Editing a minibinder against ribosomal protein L31

The target is 60S ribosomal protein L31 from Sordariomycetes.

Target sequence: MSSKAKQPAGKTQRSAIADVVAREYTIHLHKRLHGVTFKKRAPKAIKEIKAFATLSMGTTDVRVDPQLNKKIWEQGVKGVPYRLRIRISRRRNDEEGAKEKLYSYVQAVNVKNPKGLPTVVVEE

Starting binder: SEELMDEIKEWMEVFKDFMEQLMEDMKRALEEGNPEEAMEEMKEAMERTEIFMKVILEKLLEQ

Here is the predicted structure of the unmutated complex.
Amino acid sequence: MSSKAKQPAGKTQRSAIADVVAREYTIHLHKRLHGVTFKKRAPKAIKEIKAFATLSMGTTDVRVDPQLNKKIWEQGVKGVPYRLRIRISRRRNDEEGAKEKLYSYVQAVNVKNPKGLPTVVVEE
Amino acid sequence: SEELMDEIKEWMEVFKDFMEQLMEDMKRALEEGNPEEAMEEMKEAMERTEIFMKVILEKLLEQ
Repeated sequence: MSSKAKQPAGKTQRSAIADVVAREYTIHLHKRLHGVTFKKRAPKAIKEIKAFATLSMGTTDVRVDPQLNKKIWEQGVKGVPYRLRIRISRRRNDEEGAKEKLYSYVQAVNVKNPKGLPTVVVEE
Repeated sequence: SEELMDEIKEWMEVFKDFMEQLMEDMKRALEEGNPEEAMEEMKEAMERTEIFMKVILEKLLEQ
């Protein structure tokens, strides 16, 4: 039987400004935080996540889900997770005067082992 | 300027990690016998490189 790889059809489509898409990525935070003082680890992790989302979706307006933000900040004692599975969603920005018509929203995805997981397109 | 260079360095590291993930996806596609998906990953890498260069250029021009 043929491959079942038909699912990620929208992975590279960037043709319309109104495109709403979501993708899951594994982001590697440990190397970014090596040598960073304890007090600066959570803000640095959020900054890295936002930069990753900009590269992924092409938007400068990146918003982090409060639960993801809480997860990053609550890990202060044990440090930010080594690898983190996230979902980045590009959505329409309906605000008047917005510089861009799209923004990115980032959420944590709870998985047992984020290592080695491929980038996938997901439906919301 | 020193803060600018630090910010550029951080963006370069994020770009490197992004490209590493794309390369892993490409490798997986080839191992699964799907060279068309591997070529799509390569095209994605080129597009993301363009986005990265625009971000870096914009930061340099803000000075």

Every structure and outcome here is computed, and none has been confirmed by experiment.

Would giving the starting binder W11->V/D25->L improve its predicted hold on the target?

Prediction: No, a setback. Binder W11 lies against target A51, T54 and L55, while binder D25 hydrogen-bonds to target T119. Valine offers less surface and leucine cannot make that bond, so either could be costly, though the variant cannot be placed reliably. The starting binder remains the current lead.

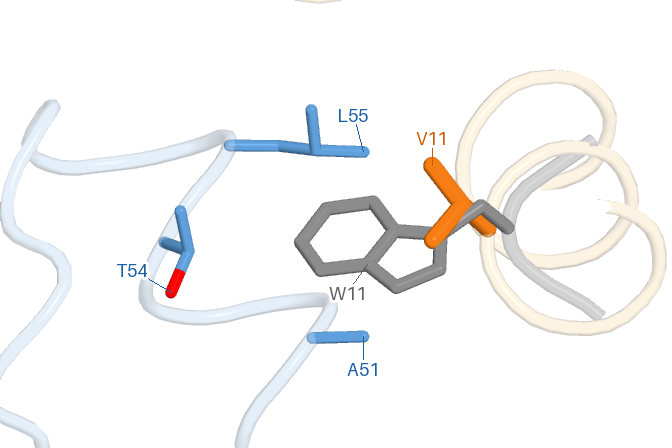
W11->V near target A51, T54 and L55, overlaid on the earlier pose, with the old side chain gray, the new one orange and target residues blue. In every panel, a dashed line is a polar contact in that particular model; the text counts only contacts that most of the models share.

Weaker or stronger in the model: the binder with K16->E/R28->E?

Prediction: Weaker. Binder K16 has no steady partner, and binder R28 rests on target P118. The variant's position is uncertain, but losing that packing or making an acidic binder still more negative may be responsible.

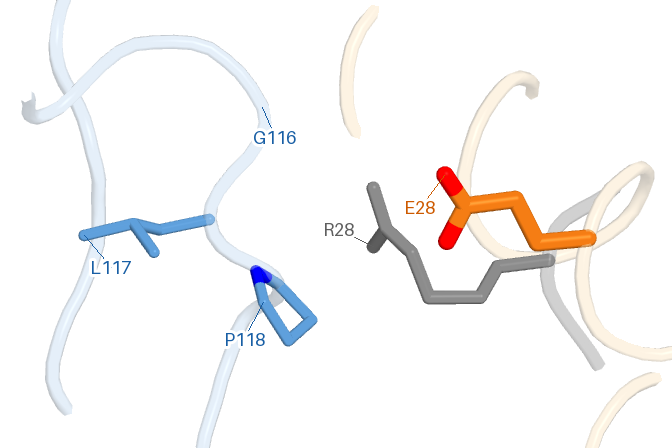
R28->E near target G116, L117 and P118, overlaid on the earlier pose.

Could E41->Y/K54->R boost the binder's expected affinity?

Prediction: Yes, it likely boosts binding. On the binder's second helix, position 41 trades a salt bridge with target K11 for a hydrogen bond to the backbone of target T119. Binder R54 grazes target G58, where lysine had no steady contact. The pose also shifts, and neither edit can take sole credit. Both enter the current lead.

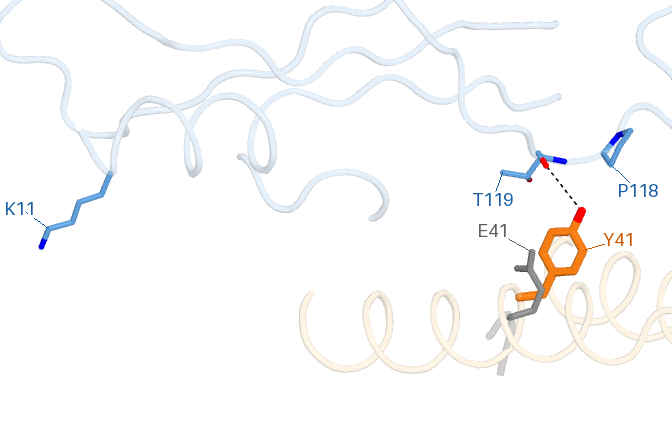
E41->Y with target K11, P118 and T119.

Will F18->V/F52->V let the modelled binder engage the target more strongly?

Prediction: No, less strongly. Binder F18 sits against target Y25, F52 and S56, and the binder's own F52 meets target L55. No dependable pose emerges. Valines may be too short for this largely hydrophobic patch, and they also suit helices less well.

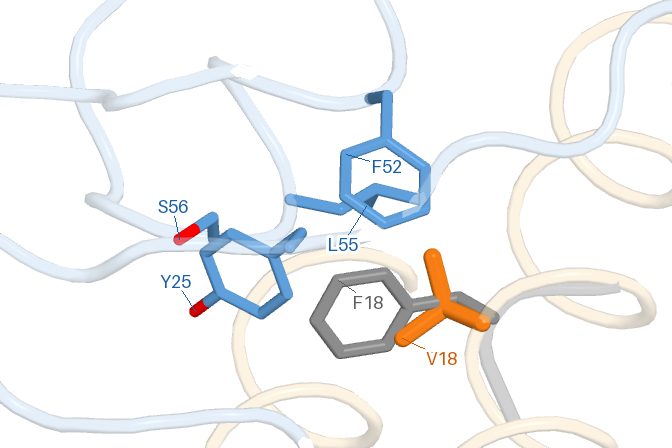
F18->V near target Y25, F52, L55 and S56, overlaid on the earlier pose.

Should we expect the target to be bound less tightly after E10->S/E20->F?

Prediction: Yes, less tightly. On the binder's first helix, E10 forms salt bridges with target K44 and K47, and E20 pairs with target K31. The new contacts are unclear, but removing acids that face lysines plausibly sacrifices attraction.

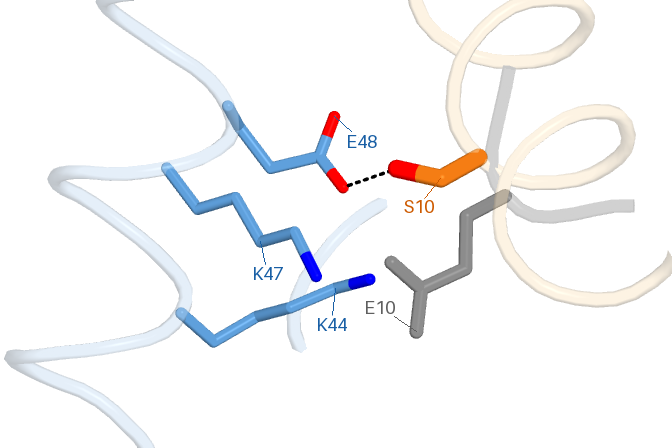
E10->S with target K44, K47 and E48.

Could you say whether D17->T/R48->D is favourable for predicted binding?

Prediction: No, highly unfavourable. Binder D17 pairs with target K31 and R32, while binder R48 hydrogen-bonds to the backbone of target L55 and S56. Threonine lacks the charge for the former role, and aspartate lacks the reach and hydrogen-bond donors for the latter. With no trustworthy pose, this remains an inference.

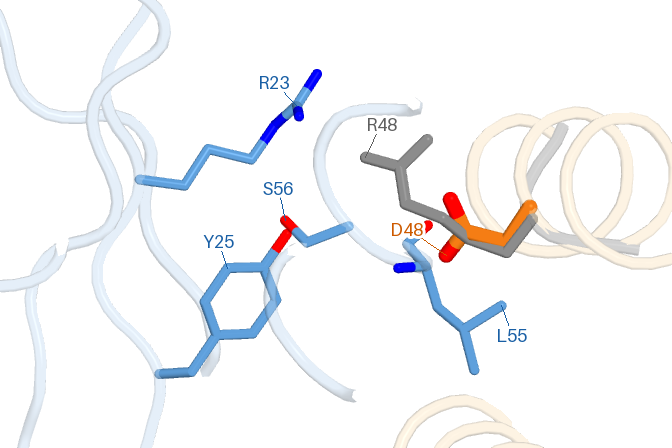
R48->D near target R23, Y25, L55 and S56, overlaid on the earlier pose.

Would swapping the current lead for the E20->K/L22->F variant improve computed binding?

Prediction: No, a large setback. Binder E20 pairs with target K31, so lysine could turn attraction into repulsion. Binder L22 only brushes target T119, and how phenylalanine fits there is unknown because the variant's placement is unresolved.

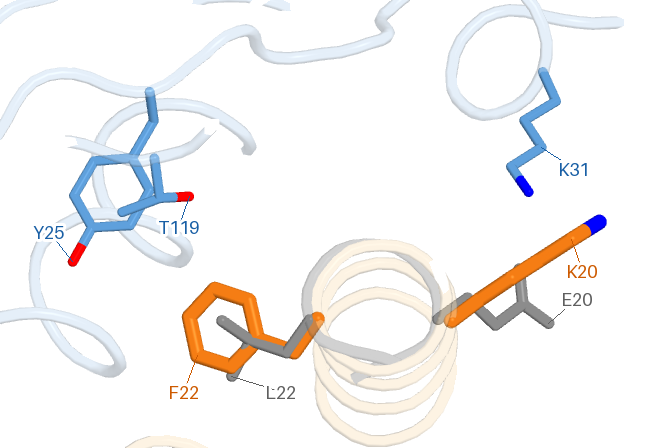
E20->K/L22->F near target Y25, K31 and T119, overlaid on the earlier pose.

Weaker or stronger, as predicted: the binder with E10->Q/F52->I?

Prediction: Weaker. Binder Q10 only skims target K44, K47 and E48, and the salt bridges to the lysines disappear. Binder I52 still meets target L55, as phenylalanine did. The lost charge is the more visible explanation, although the smaller side chain at 52 may contribute.

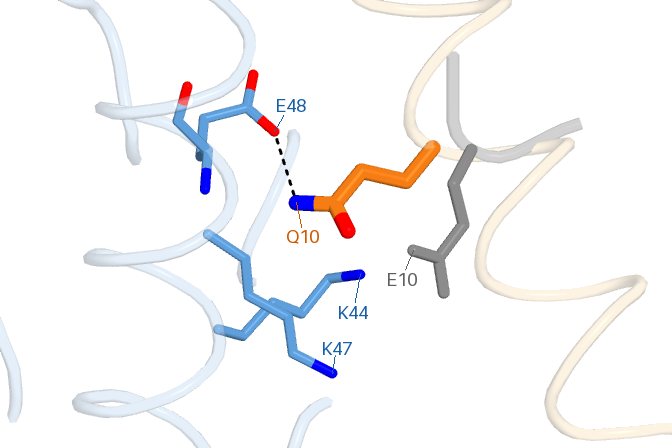
E10->Q with target K44, K47 and E48.

Could E10->D/R48->F raise the modelled affinity?

Prediction: No, it likely reduces binding sharply. Aspartate keeps the charge facing target K44 and K47, with less reach. Phenylalanine cannot reproduce binder R48's hydrogen bonds to the backbone of target L55 and S56, which may be the greater loss, but there is no reliable pose to check.

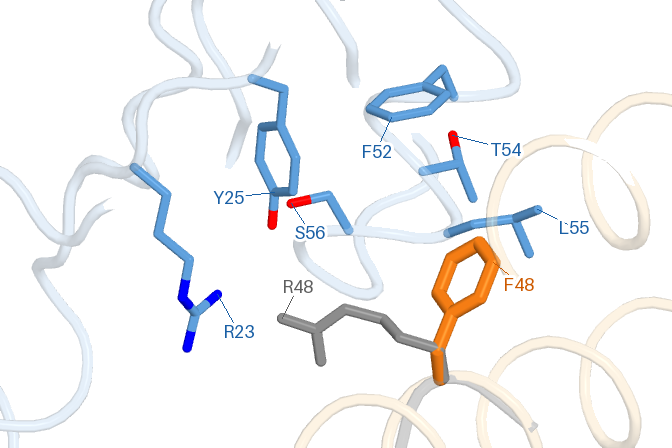
R48->F near target R23, Y25, L55 and S56, overlaid on the earlier pose.

Will F18->W/Q21->F let the binder engage more strongly in the model?

Prediction: No, far less strongly. Binder F18 nestles against target Y25, F52 and S56, and binder Q21 hydrogen-bonds to the backbone of target T26. Tryptophan may crowd its site, while phenylalanine gives up that bond. The resulting arrangement is uncertain.

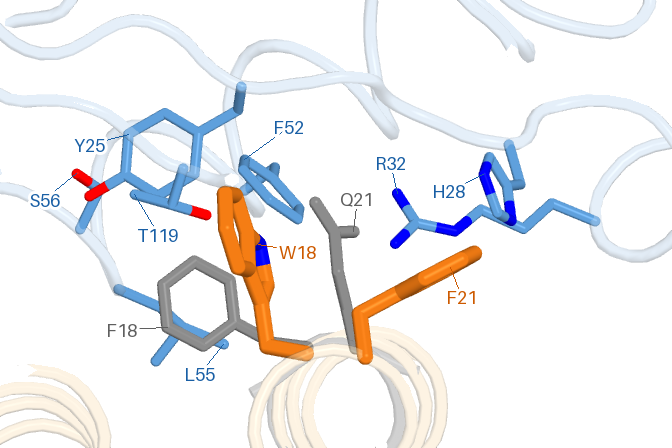
F18->W/Q21->F near target Y25, H28, F52 and S56, overlaid on the earlier pose.

Is the target expected to be held less tightly after E10->D/W11->Y?

Prediction: No, about equally tightly. Binder D10 keeps the salt bridge to target K47 but loses that to K44. Binder Y11 covers target A51, T54 and L55, as tryptophan did. Aspartate's apparent tolerance here suggests that R48->F drove the earlier loss with E10->D/R48->F. The current lead is unchanged.

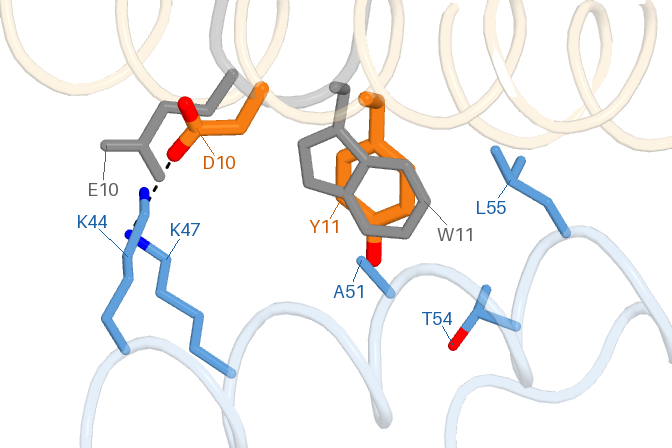
E10->D/W11->Y with target K44, K47, A51, T54 and L55.

Would you call D17->W/R28->W a favourable change for computed binding?

Prediction: No, unfavourable. Binder D17 forms salt bridges with target K31 and R32, while binder R28 lightly touches target G116 and P118. The variant has no clear placement, but a bulky neutral ring probably suits that basic patch less well than an acid.

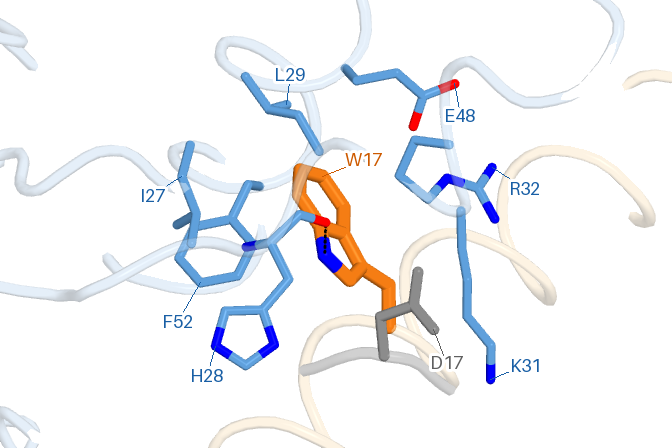
D17->W with target H28, K31, R32 and their neighbours.

Would replacing the current lead with the F18->L/L22->Y variant improve predicted binding?

Prediction: Yes, a large improvement. Binder L18 keeps contact with target Y25 and F52 and meets L55 in place of S56. Where binder L22 merely grazed target T119, Y22 lies against both T119 and target Y25, hydrogen-bonding to the latter. Binder D25 also settles against target T119. Tyrosine's ring and hydroxyl seem to exploit an underused site, and leucine may ease the fit. Both edits join the current lead.

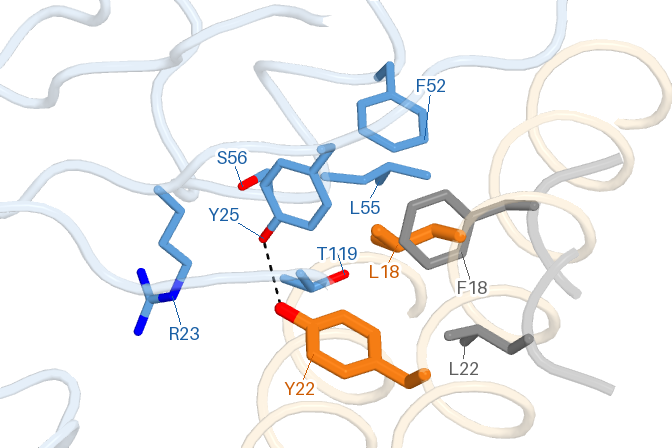
F18->L/L22->Y with target Y25, F52, L55, S56 and T119.

Weaker or stronger in the model: the binder with E32->Q/R48->K?

Prediction: Neither. Binder position 32 has no steady target contact before or after. Like arginine, binder K48 rests on target S56 and hydrogen-bonds to its backbone, despite the like charge of target R23 nearby. A long, positive donor appears sufficient. Neither edit is kept.

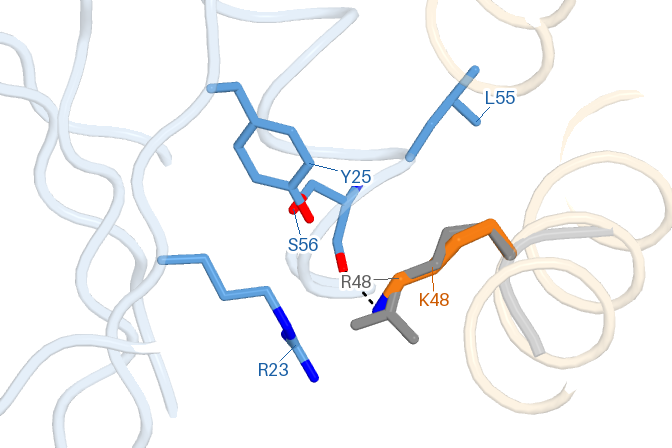
R48->K with target R23, Y25, L55 and S56.

Could W11->H/Y22->L boost the expected affinity?

Prediction: No, it likely reduces binding greatly. Binder H11 retains target A51 and L55 but loses T54. Binder L22 retains target T119 but loses the packing and hydrogen bond with target Y25, and binder F15 leaves target L55. New contacts from binder E13 and D17 to target R32, and from binder E44 to target R23, evidently do not compensate. Either edit, or both, could explain the drop.

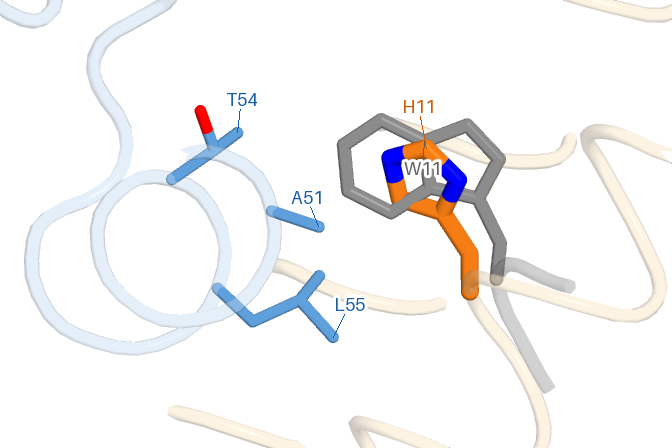
W11->H with target A51, T54 and L55.

Will the target be bound less tightly in the model after E32->Y/E40->F?

Prediction: No, about equally tightly. Binder position 32 still has no steady partner. Binder position 40 exchanges a salt bridge with target K6 for packing against target V121, perhaps an even trade. The current lead stays.

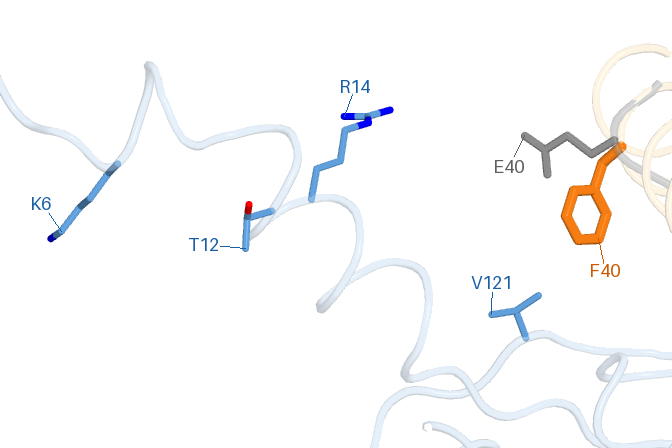
E40->F with target K6, T12, R14 and V121.

The best design overall carries F18->L/L22->Y/E41->Y/K54->R and is predicted to bind far better than the starting binder.

Its sequence: SEELMDEIKEWMEVFKDLMEQYMEDMKRALEEGNPEEAMEYMKEAMERTEIFMRVILEKLLEQ

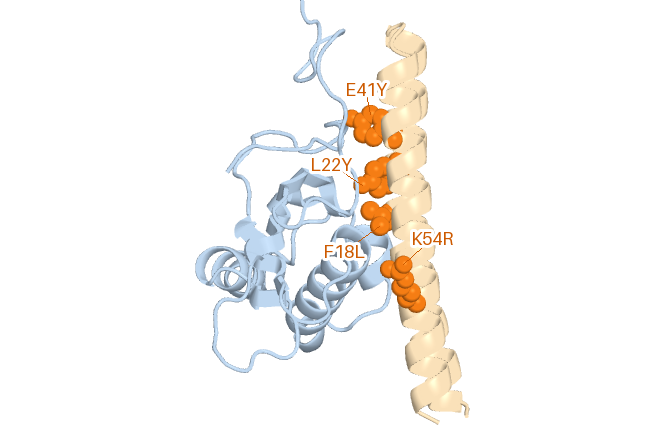
The whole final complex, with the target pale blue, the binder pale orange and side chains that differ from the start as orange spheres.

The predictions favour a hydrophobic centre, with binder W11, V14, F15, L18, I51 and F52 covering the target surface around Y25, A51, F52 and L55. Position 11 appears to suit a large aromatic, tryptophan or tyrosine. Leucine at 18 together with tyrosine at 22 gives the largest predicted gain. Binder Y22, D25 and Y41 gather around target T119, although Y41's benefit is seen only alongside R54.

Around that centre, the predictions favour acids at binder positions 10, 17 and 20, on the helix that faces target K44, K47, K31 and R32, though in the final model binder D17 bonds to target H28 and E20 has no steady contact. They also favour side chains that hydrogen-bond to the target backbone: glutamine at 21, and arginine or lysine at 48. Binder positions 32 and 40 seem tolerant.

Because the edits come in pairs, the warnings for single positions are inferences. The predictions argue against valines at binder positions 11, 18 and 52, tryptophan at 18 combined with phenylalanine at 21, neutralising or reversing the acids at 10, 17 and 20, and placing aspartate or phenylalanine at 48.